Antibody Fv design against an AraC-type arabinose-binding/dimerisation domain-containing protein from an Alphaproteobacteria bacterium

Target sequence: MERAAFEARVREQGFDEIVERAMPANEVNAMHAHDFDAQILIVAGQMTMRREFGEHVFHTGEICEITAGTLHEERAGPLGATYVAGRRRRIMAAQ

Starting Fv, numbered sequentially along each chain: VH: EVQLQESGPSLVKPSQTLSLTCSVTGDSVTLISVSWIRKFPGNKLEYMGYITIGGPTVYHPSLKSRISITRDTSKNQHYLQLSSVTTEDTATYYCANLESNYWGEGTLVTVSA VL: DIVLTQSPATLSVTPGDSVSLSCRASQSANKDVHWYQQKSHESPRLLIKYGSERASGIPSRFSGSGSGTDFTLSINSVETEDFGMYFCQQSKIQRHTFGGGTKLEIK

A model of the two together, with the target as the first chain:
Amino acid sequence: MERAAFEARVREQGFDEIVERAMPANEVNAMHAHDFDAQILIVAGQMTMRREFGEHVFHTGEICEITAGTLHEERAGPLGATYVAGRRRRIMAAQ
Amino acid sequence: EVQLQESGPSLVKPSQTLSLTCSVTGDSVTLISVSWIRKFPGNKLEYMGYITIGGPTVYHPSLKSRISITRDTSKNQHYLQLSSVTTEDTATYYCANLESNYWGEGTLVTVSA
Amino acid sequence: DIVLTQSPATLSVTPGDSVSLSCRASQSANKDVHWYQQKSHESPRLLIKYGSERASGIPSRFSGSGSGTDFTLSINSVETEDFGMYFCQQSKIQRHTFGGGTKLEIK
Repeated sequence: MERAAFEARVREQGFDEIVERAMPANEVNAMHAHDFDAQILIVAGQMTMRREFGEHVFHTGEICEITAGTLHEERAGPLGATYVAGRRRRIMAAQ
Repeated sequence: EVQLQESGPSLVKPSQTLSLTCSVTGDSVTLISVSWIRKFPGNKLEYMGYITIGGPTVYHPSLKSRISITRDTSKNQHYLQLSSVTTEDTATYYCANLESNYWGEGTLVTVSA
Repeated sequence: DIVLTQSPATLSVTPGDSVSLSCRASQSANKDVHWYQQKSHESPRLLIKYGSERASGIPSRFSGSGSGTDFTLSINSVETEDFGMYFCQQSKIQRHTFGGGTKLEIK
């Protein structure tokens, strides 16, 4: 998916915070969880996402969805990974 | 190559704490994540929670006030504690590593006065 | 909660048949649906994760498809060891739920 189309789509779905991250080759973001939902488009390189059911490799143009509270680990590929993430905070989290 | 096995008491009285151990063995046993799933009478499954390799845990929200999942890395053992049990907690309890599809044999725990 | 409804409740087949099992979610589960098999007196095993990825050690005759609210487990050329219970599970929200199961039995 193209980046501009992705950003437009996720904003339409209520993911109003857009962030870009670049991970150096083989960098690991250790197991963590967020209080927001995320849709993540890989725009360069590849990223391995590890969740309860194991690893999945996301290549350039692919989208990963992570819901709030889901533990996950991210690992950049051998040439790094650049991604764009749309974030949506759950309305019920404000209670 | 990796084996999981649940152990603990088969009978627990209401209001007590159910305590189970999942022992991990195998050729090159490494630290693994462990999920706990239980099967009620009538073939109903419930996800209880898991502990990651790094130590963080996730609990099913309906159990959050009563459940504790911990581990001892020196013994390759994982522990499930469920407090304030009732007869509705009668089930077969399984530990599993879902990433590699390793499962214990399951242990039936009956909660009865 | 996301309620998962499995159909049919029971499916009677002859070995060699190809079959499809249905799992419908009450609201979108994205691709966060997983399929399990449990035979009598055995532990469950994971068959399909994230809608379509085969789990470790699972033969290629098992496949999964679907996203959103409609998910399908397919078994191409059922073998005698495949009879038992099949469950779907969603992990989209932290309150994971299982479907009620489909029994696959010999005709």

All structures and binding outcomes here were computed, and none was measured in an assay.

1. The first mutant changed heavy S to F at position 33, heavy T to Y at 52 and light Q to S at 94. Heavy T52 had rested against target M31 and L71; the other two had no stable contact. The predicted outcome was a gain in binding, making this the running best. Heavy F33 packed against target M31, R51, E52 and L71, heavy Y52 kept M31, and light S94 grazed A68 and G69. Target E52 traded its hydrogen bond with heavy S35 for one with light H96. The phenyl ring plausibly filled space that serine left empty, though no replacement was tested alone.

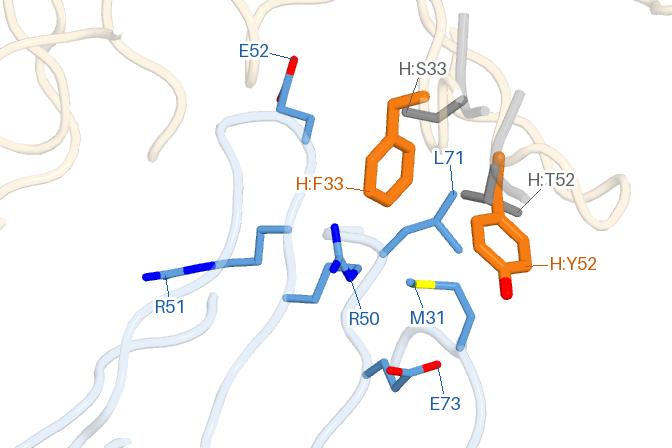
Heavy S33F and T52Y near target M31, R51, E52 and L71, with old side chains gray, new ones orange and target residues blue. In every panel, a dashed line is a polar contact in that particular model; the description keeps to bonds found in a majority of the models.

2. Next came light K to T at position 31 and light H to N at 96. The lysine had no lasting contact, while the histidine hydrogen-bonded to target E52. The predicted change in binding was essentially none, and the running best stood. Light T31 brushed target E65, and light N96 made no stable contact. The histidine's bond therefore looked dispensable, perhaps because E52 had other partners.

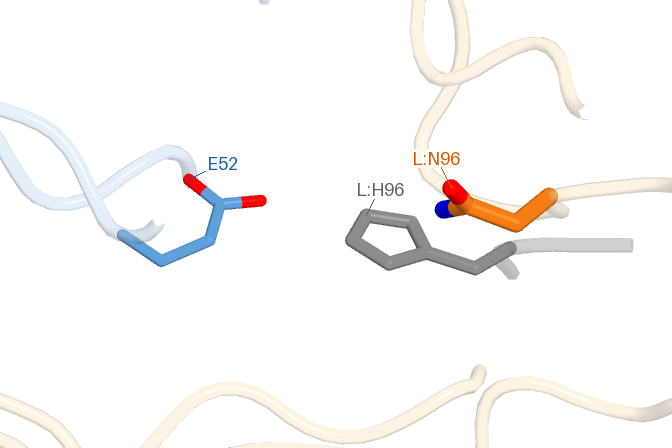
Light H96N beside target E52.

3. This mutant took heavy L to N at position 98, heavy E to Y at 99 and light Y to L at 50. All three had touched target F53. Heavy E99 also formed a salt bridge with R50, and light Y50 hydrogen-bonded to R51. The bottom line was much poorer predicted binding, so it was dropped. The complex could not be modelled reliably, leaving no new contacts to read. Disturbing so much of the packing around target F53 was a plausible cause.

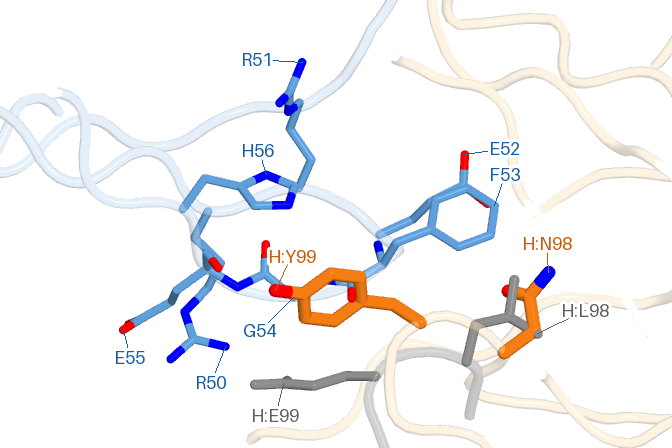
Heavy E99Y and L98N laid onto the earlier pose, alongside target R50 through H56.

4. The replacements were heavy F to D at position 33, light E to I at 53 and light Q to G at 89. Heavy F33 had lain against target M31, R51, E52 and L71, light E53 had hydrogen-bonded to H56, and light Q89 had skimmed F53. In this binder, the set sharply reduced predicted binding and was discarded. The pose moved: heavy D33 paired with target R50, light I53 only grazed H56, and light G89 lost contact. Hydrogen bonds from light Y50 and H96 also went. A new salt bridge apparently could not make up for the lost packing and bonds.

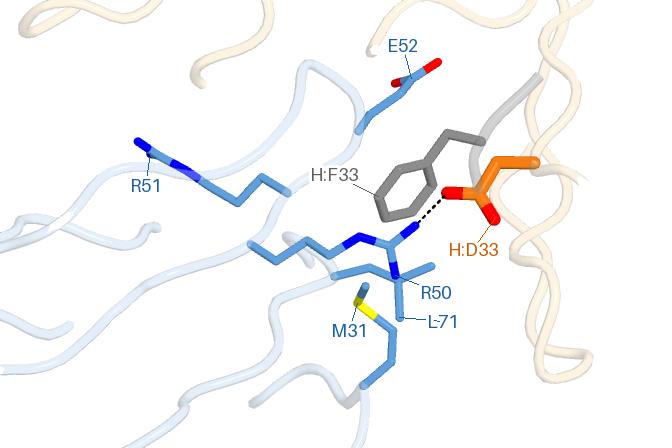
Heavy F33D with target M31, R50, R51, E52 and L71.

5. Heavy Y went to M at position 52, and light N to K at 30. The tyrosine had packed on target M31, and the asparagine had hydrogen-bonded to E65. The predicted binding outlook was strongly negative, and neither was kept. No trustworthy pose emerged. Lysine might seem a natural partner for target E65, but losing either the short hydrogen-bonding amide or the rigid ring could have outweighed that attraction.

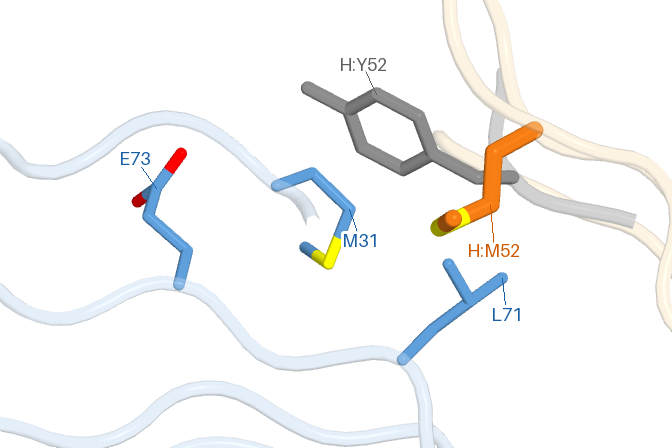
Heavy Y52M laid onto the earlier pose, near target M31, L71 and E73.

6. This mutant changed light K to D at position 31 and light Y to N at 50. The lysine had no stable contact; the tyrosine hydrogen-bonded to target R51 and packed on R51, F53 and H56. The computed outcome was a gain in binding, and it became the running best. Light N50 bonded to the backbone of target F53, while light D31 stayed out of contact. Neighbouring light D32 gained a salt bridge with target R51, and heavy S35 regained E52, although light E53 lost H56. A more negative loop may have suited the arginine.

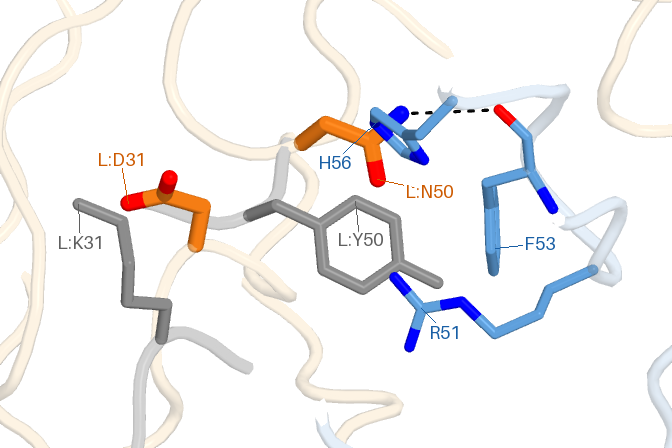
Light Y50N and K31D near target R51, F53 and H56.

7. Here heavy F went to Y at position 33, light N to L at 50 and light I to L at 93. These had touched, respectively, target M31, R51 and E52, the F53 backbone, and T67. The predicted change in binding was a large decrease, so the running best stayed. Heavy Y33 hydrogen-bonded to target E52, which lost its bonds to heavy S35 and Y47. Light L50 packed on target F53 and G54, and light L93 kept T67. The added hydroxyl may have displaced the glutamate's partners, but leucine at light 50 also gave up a hydrogen bond.

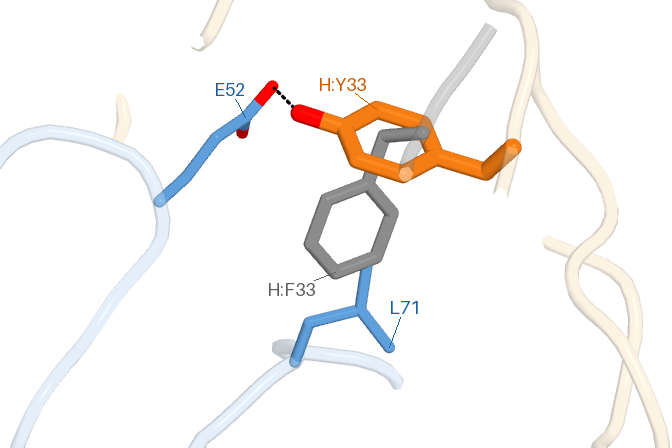
Heavy F33Y with target E52 and L71, the old binder laid onto the new pose.

8. Three light replacements followed: V to L at position 33, N to Y at 50 and R to L at 54. Only light N50 had held the target, through the F53 backbone. The verdict was poorer predicted binding, and the mutant was set aside. Light Y50 regained target R51 and packed on F53, and neither leucine made steady contact. However, light S91, I93 and S94 lost their packing on target F53, T67 and G69. The larger residue at light 33 may have nudged that loop, though this was not isolated.

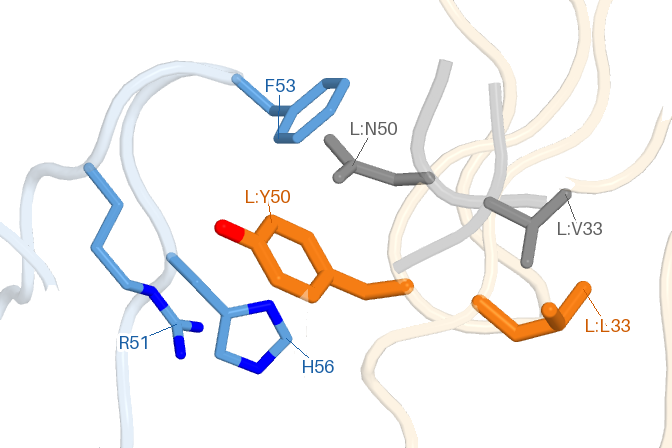
Light N50Y and V33L near target R51, F53 and H56.

9. This mutant took heavy I to G at position 32, heavy E to F at 99 and light N to Y at 50. Heavy I32 had packed on target R50, heavy E99 had formed a salt bridge with it, and light N50 had bonded to the F53 backbone. Together the replacements boosted predicted binding, giving a new running best. Heavy F99 lay across target R50, E52, G54 and E55 and made a backbone-to-backbone hydrogen bond with E52, while heavy G32 had no stable contact. Light Y50 packed on target R51, F53 and H56, and light E53 regained H56, but light D32 lost its salt bridge. Broad ring packing, possibly given room by the glycine, seemed worth more than the charge pairs.

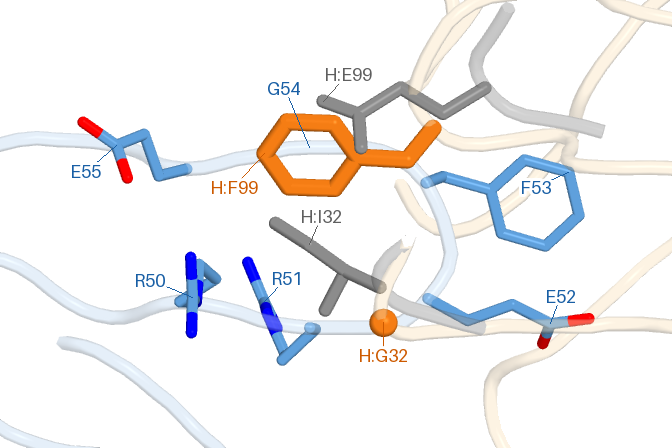
Heavy E99F and I32G alongside target R50 through E55.

10. Heavy G went to D at position 54, and light A to E at 55. Neither original residue had a stable target contact. The computed binding outlook was very unfavourable, and both were rejected. No reliable pose was found, and the contacts did not explain why. Loop strain from losing glycine, or extra negative charge near an acidic target surface, were possibilities.

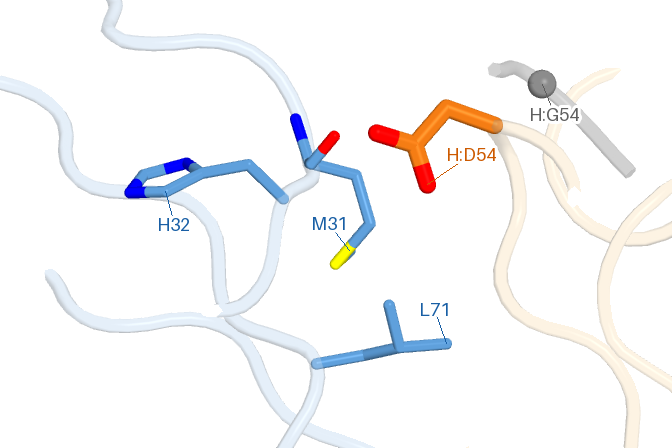
Heavy G54D laid onto the earlier pose, near target M31, H32 and L71.

11. The replacements were light S to V at position 91, light I to Y at 93 and light H to G at 96. In that order, the old residues had packed on target F53, grazed T67 and hydrogen-bonded to E52. The predicted outcome was a loss of binding, leaving the running best unchanged. Light V91 kept target F53 and bonded to R51 through its backbone, light Y93 packed on T67, and light K92 gained a salt bridge with E65. Yet light G96 only brushed F53, and heavy S35 and Y50 lost hydrogen bonds to target E52 and L71. Since asparagine at light 96 had been tolerated, this wider loosening seemed likelier to matter than the histidine's bond alone.

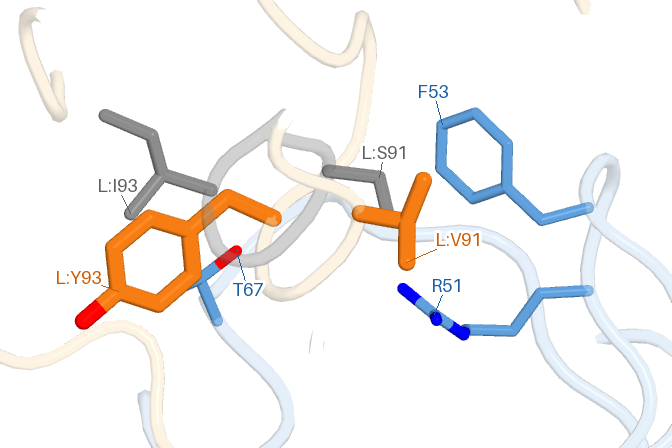
Light S91V and I93Y with target R51, F53 and T67, the old binder laid onto the new pose.

12. This mutant changed light A to V at position 29, light R to L at 54 and light I to Y at 93. Only the isoleucine had touched the target, faintly at T67. The computed change in binding was negligible, so nothing was carried forward. Light Y93 packed on target T67, and the other two stayed out of contact. These sites looked tolerant, suggesting that other replacements drove the losses in mutants 8 and 11.

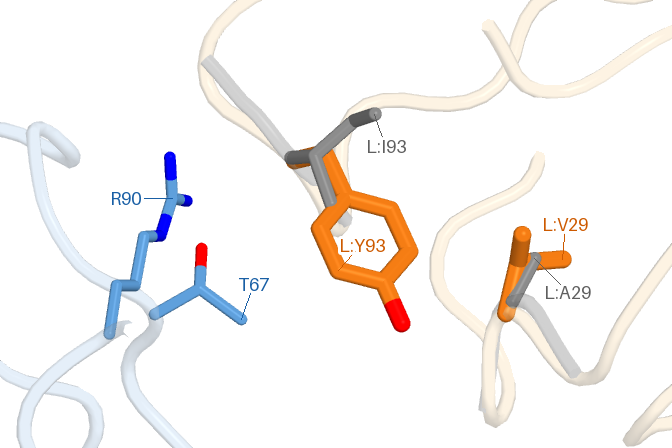
Light I93Y and A29V with target T67 and R90.

13. Heavy Y went to N at position 50, light K to H at 49 and light H to R at 96. Heavy Y50 had packed on target E52 and L71 and bonded to the L71 backbone. Light K49 had bonded to the F53 backbone, and light H96 to E52. The upshot was far poorer predicted binding, and the mutant was dropped. It gave no dependable pose. The shorter side chains probably could not reach their backbone partners, and arginine may have crowded target E52.

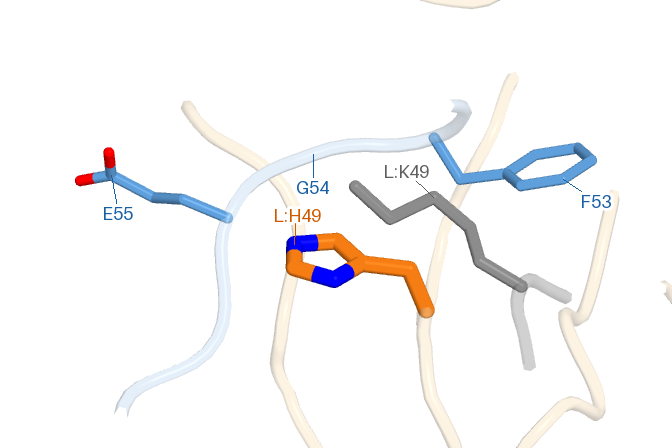
Light K49H beside target F53, G54 and E55.

14. Next were heavy L to D at position 98, heavy F to L at 99 and light K to S at 92. Heavy L98 had packed on target F53, heavy F99 had covered R50, E52, G54 and E55, and light K92 had held T67. In this binder, the combination greatly reduced predicted binding and was not kept. Again, no pose was reliable. Placing a carboxylate against target F53 was probably costly, and leucine offered less flat surface than the ring.

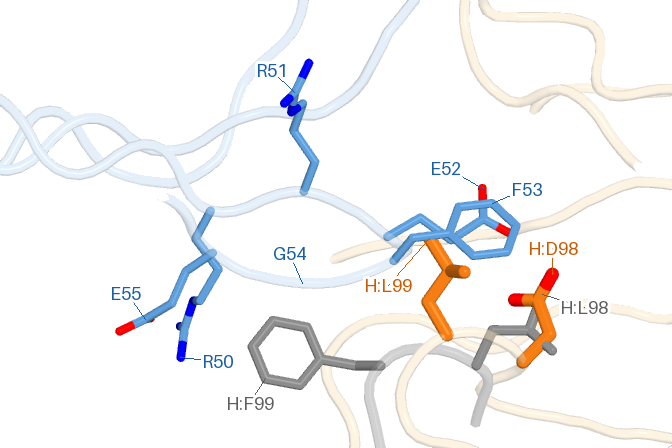
Heavy F99L and L98D laid onto the earlier pose, alongside target R50 through E55.

15. This mutant took heavy F to L at position 33, heavy L to F at 98 and heavy F to Y at 99. The old residues had packed, respectively, on target M31, R51, E52 and L71, on F53, and on R50, E52, G54 and E55. The predicted binding outlook was strongly negative, and the running best held. Heavy L33 only grazed target E52, while heavy F98 kept F53. Heavy Y99 bonded to the backbone of target R51 and G54 but lost its packing on R50, E52 and E55. Heavy S35 and Y50 lost hydrogen bonds too. Similar chemistry apparently could not substitute for shape.

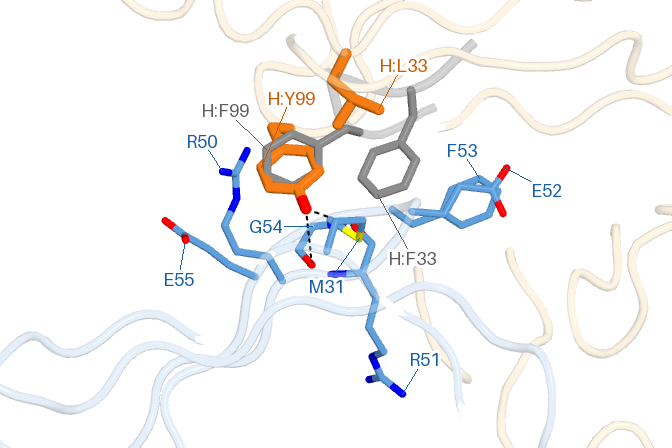
Heavy F99Y and F33L with target M31 and R50 through E55.

The overall best was mutant 9, with a confidently modelled interface and far better predicted binding than the start. It carried heavy G32, F33, Y52 and F99, plus light D31 and S94.

Final sequence: VH: EVQLQESGPSLVKPSQTLSLTCSVTGDSVTLGFVSWIRKFPGNKLEYMGYIYIGGPTVYHPSLKSRISITRDTSKNQHYLQLSSVTTEDTATYYCANLFSNYWGEGTLVTVSA VL: DIVLTQSPATLSVTPGDSVSLSCRASQSANDDVHWYQQKSHESPRLLIKYGSERASGIPSRFSGSGSGTDFTLSINSVETEDFGMYFCQQSKISRHTFGGGTKLEIK

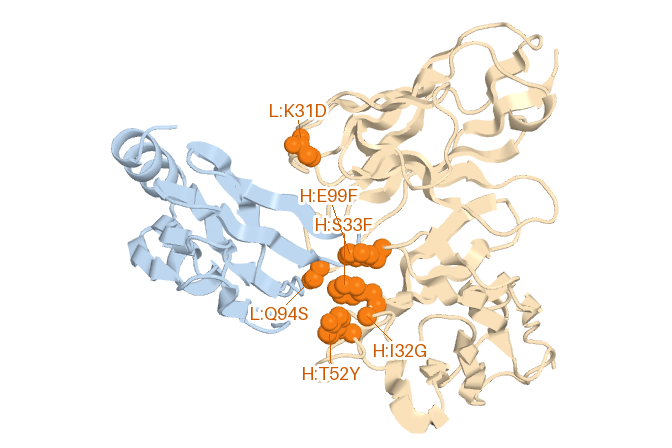
The final complex, with the target pale blue, the binder pale orange and side chains that differ from the start as orange spheres.

The predictions favored a binder that enclosed the target's E52–F53 turn. Target E52 suited hydrogen-bond donors at heavy S35 and Y47, with light H96 more expendable. Target F53 suited packing from heavy L98 and light H34, L46 and Y50, with light K49 holding its backbone; asparagine also served at light 50. Phenylalanine was favored at heavy 33 and 99, tyrosine at heavy 50 and 52 against target L71 and M31, and asparagine at light 30 for E65.

Most replacements came in groups, so the cautions are tentative. The predictions disfavored polar residues at heavy 98, leucine at light 50, tyrosine or leucine at heavy 33 and 99, aspartate at heavy 33, and the paired acids at heavy 54 and light 55. New salt bridges or hydrogen bonds did not pay when the grip around target E52 loosened.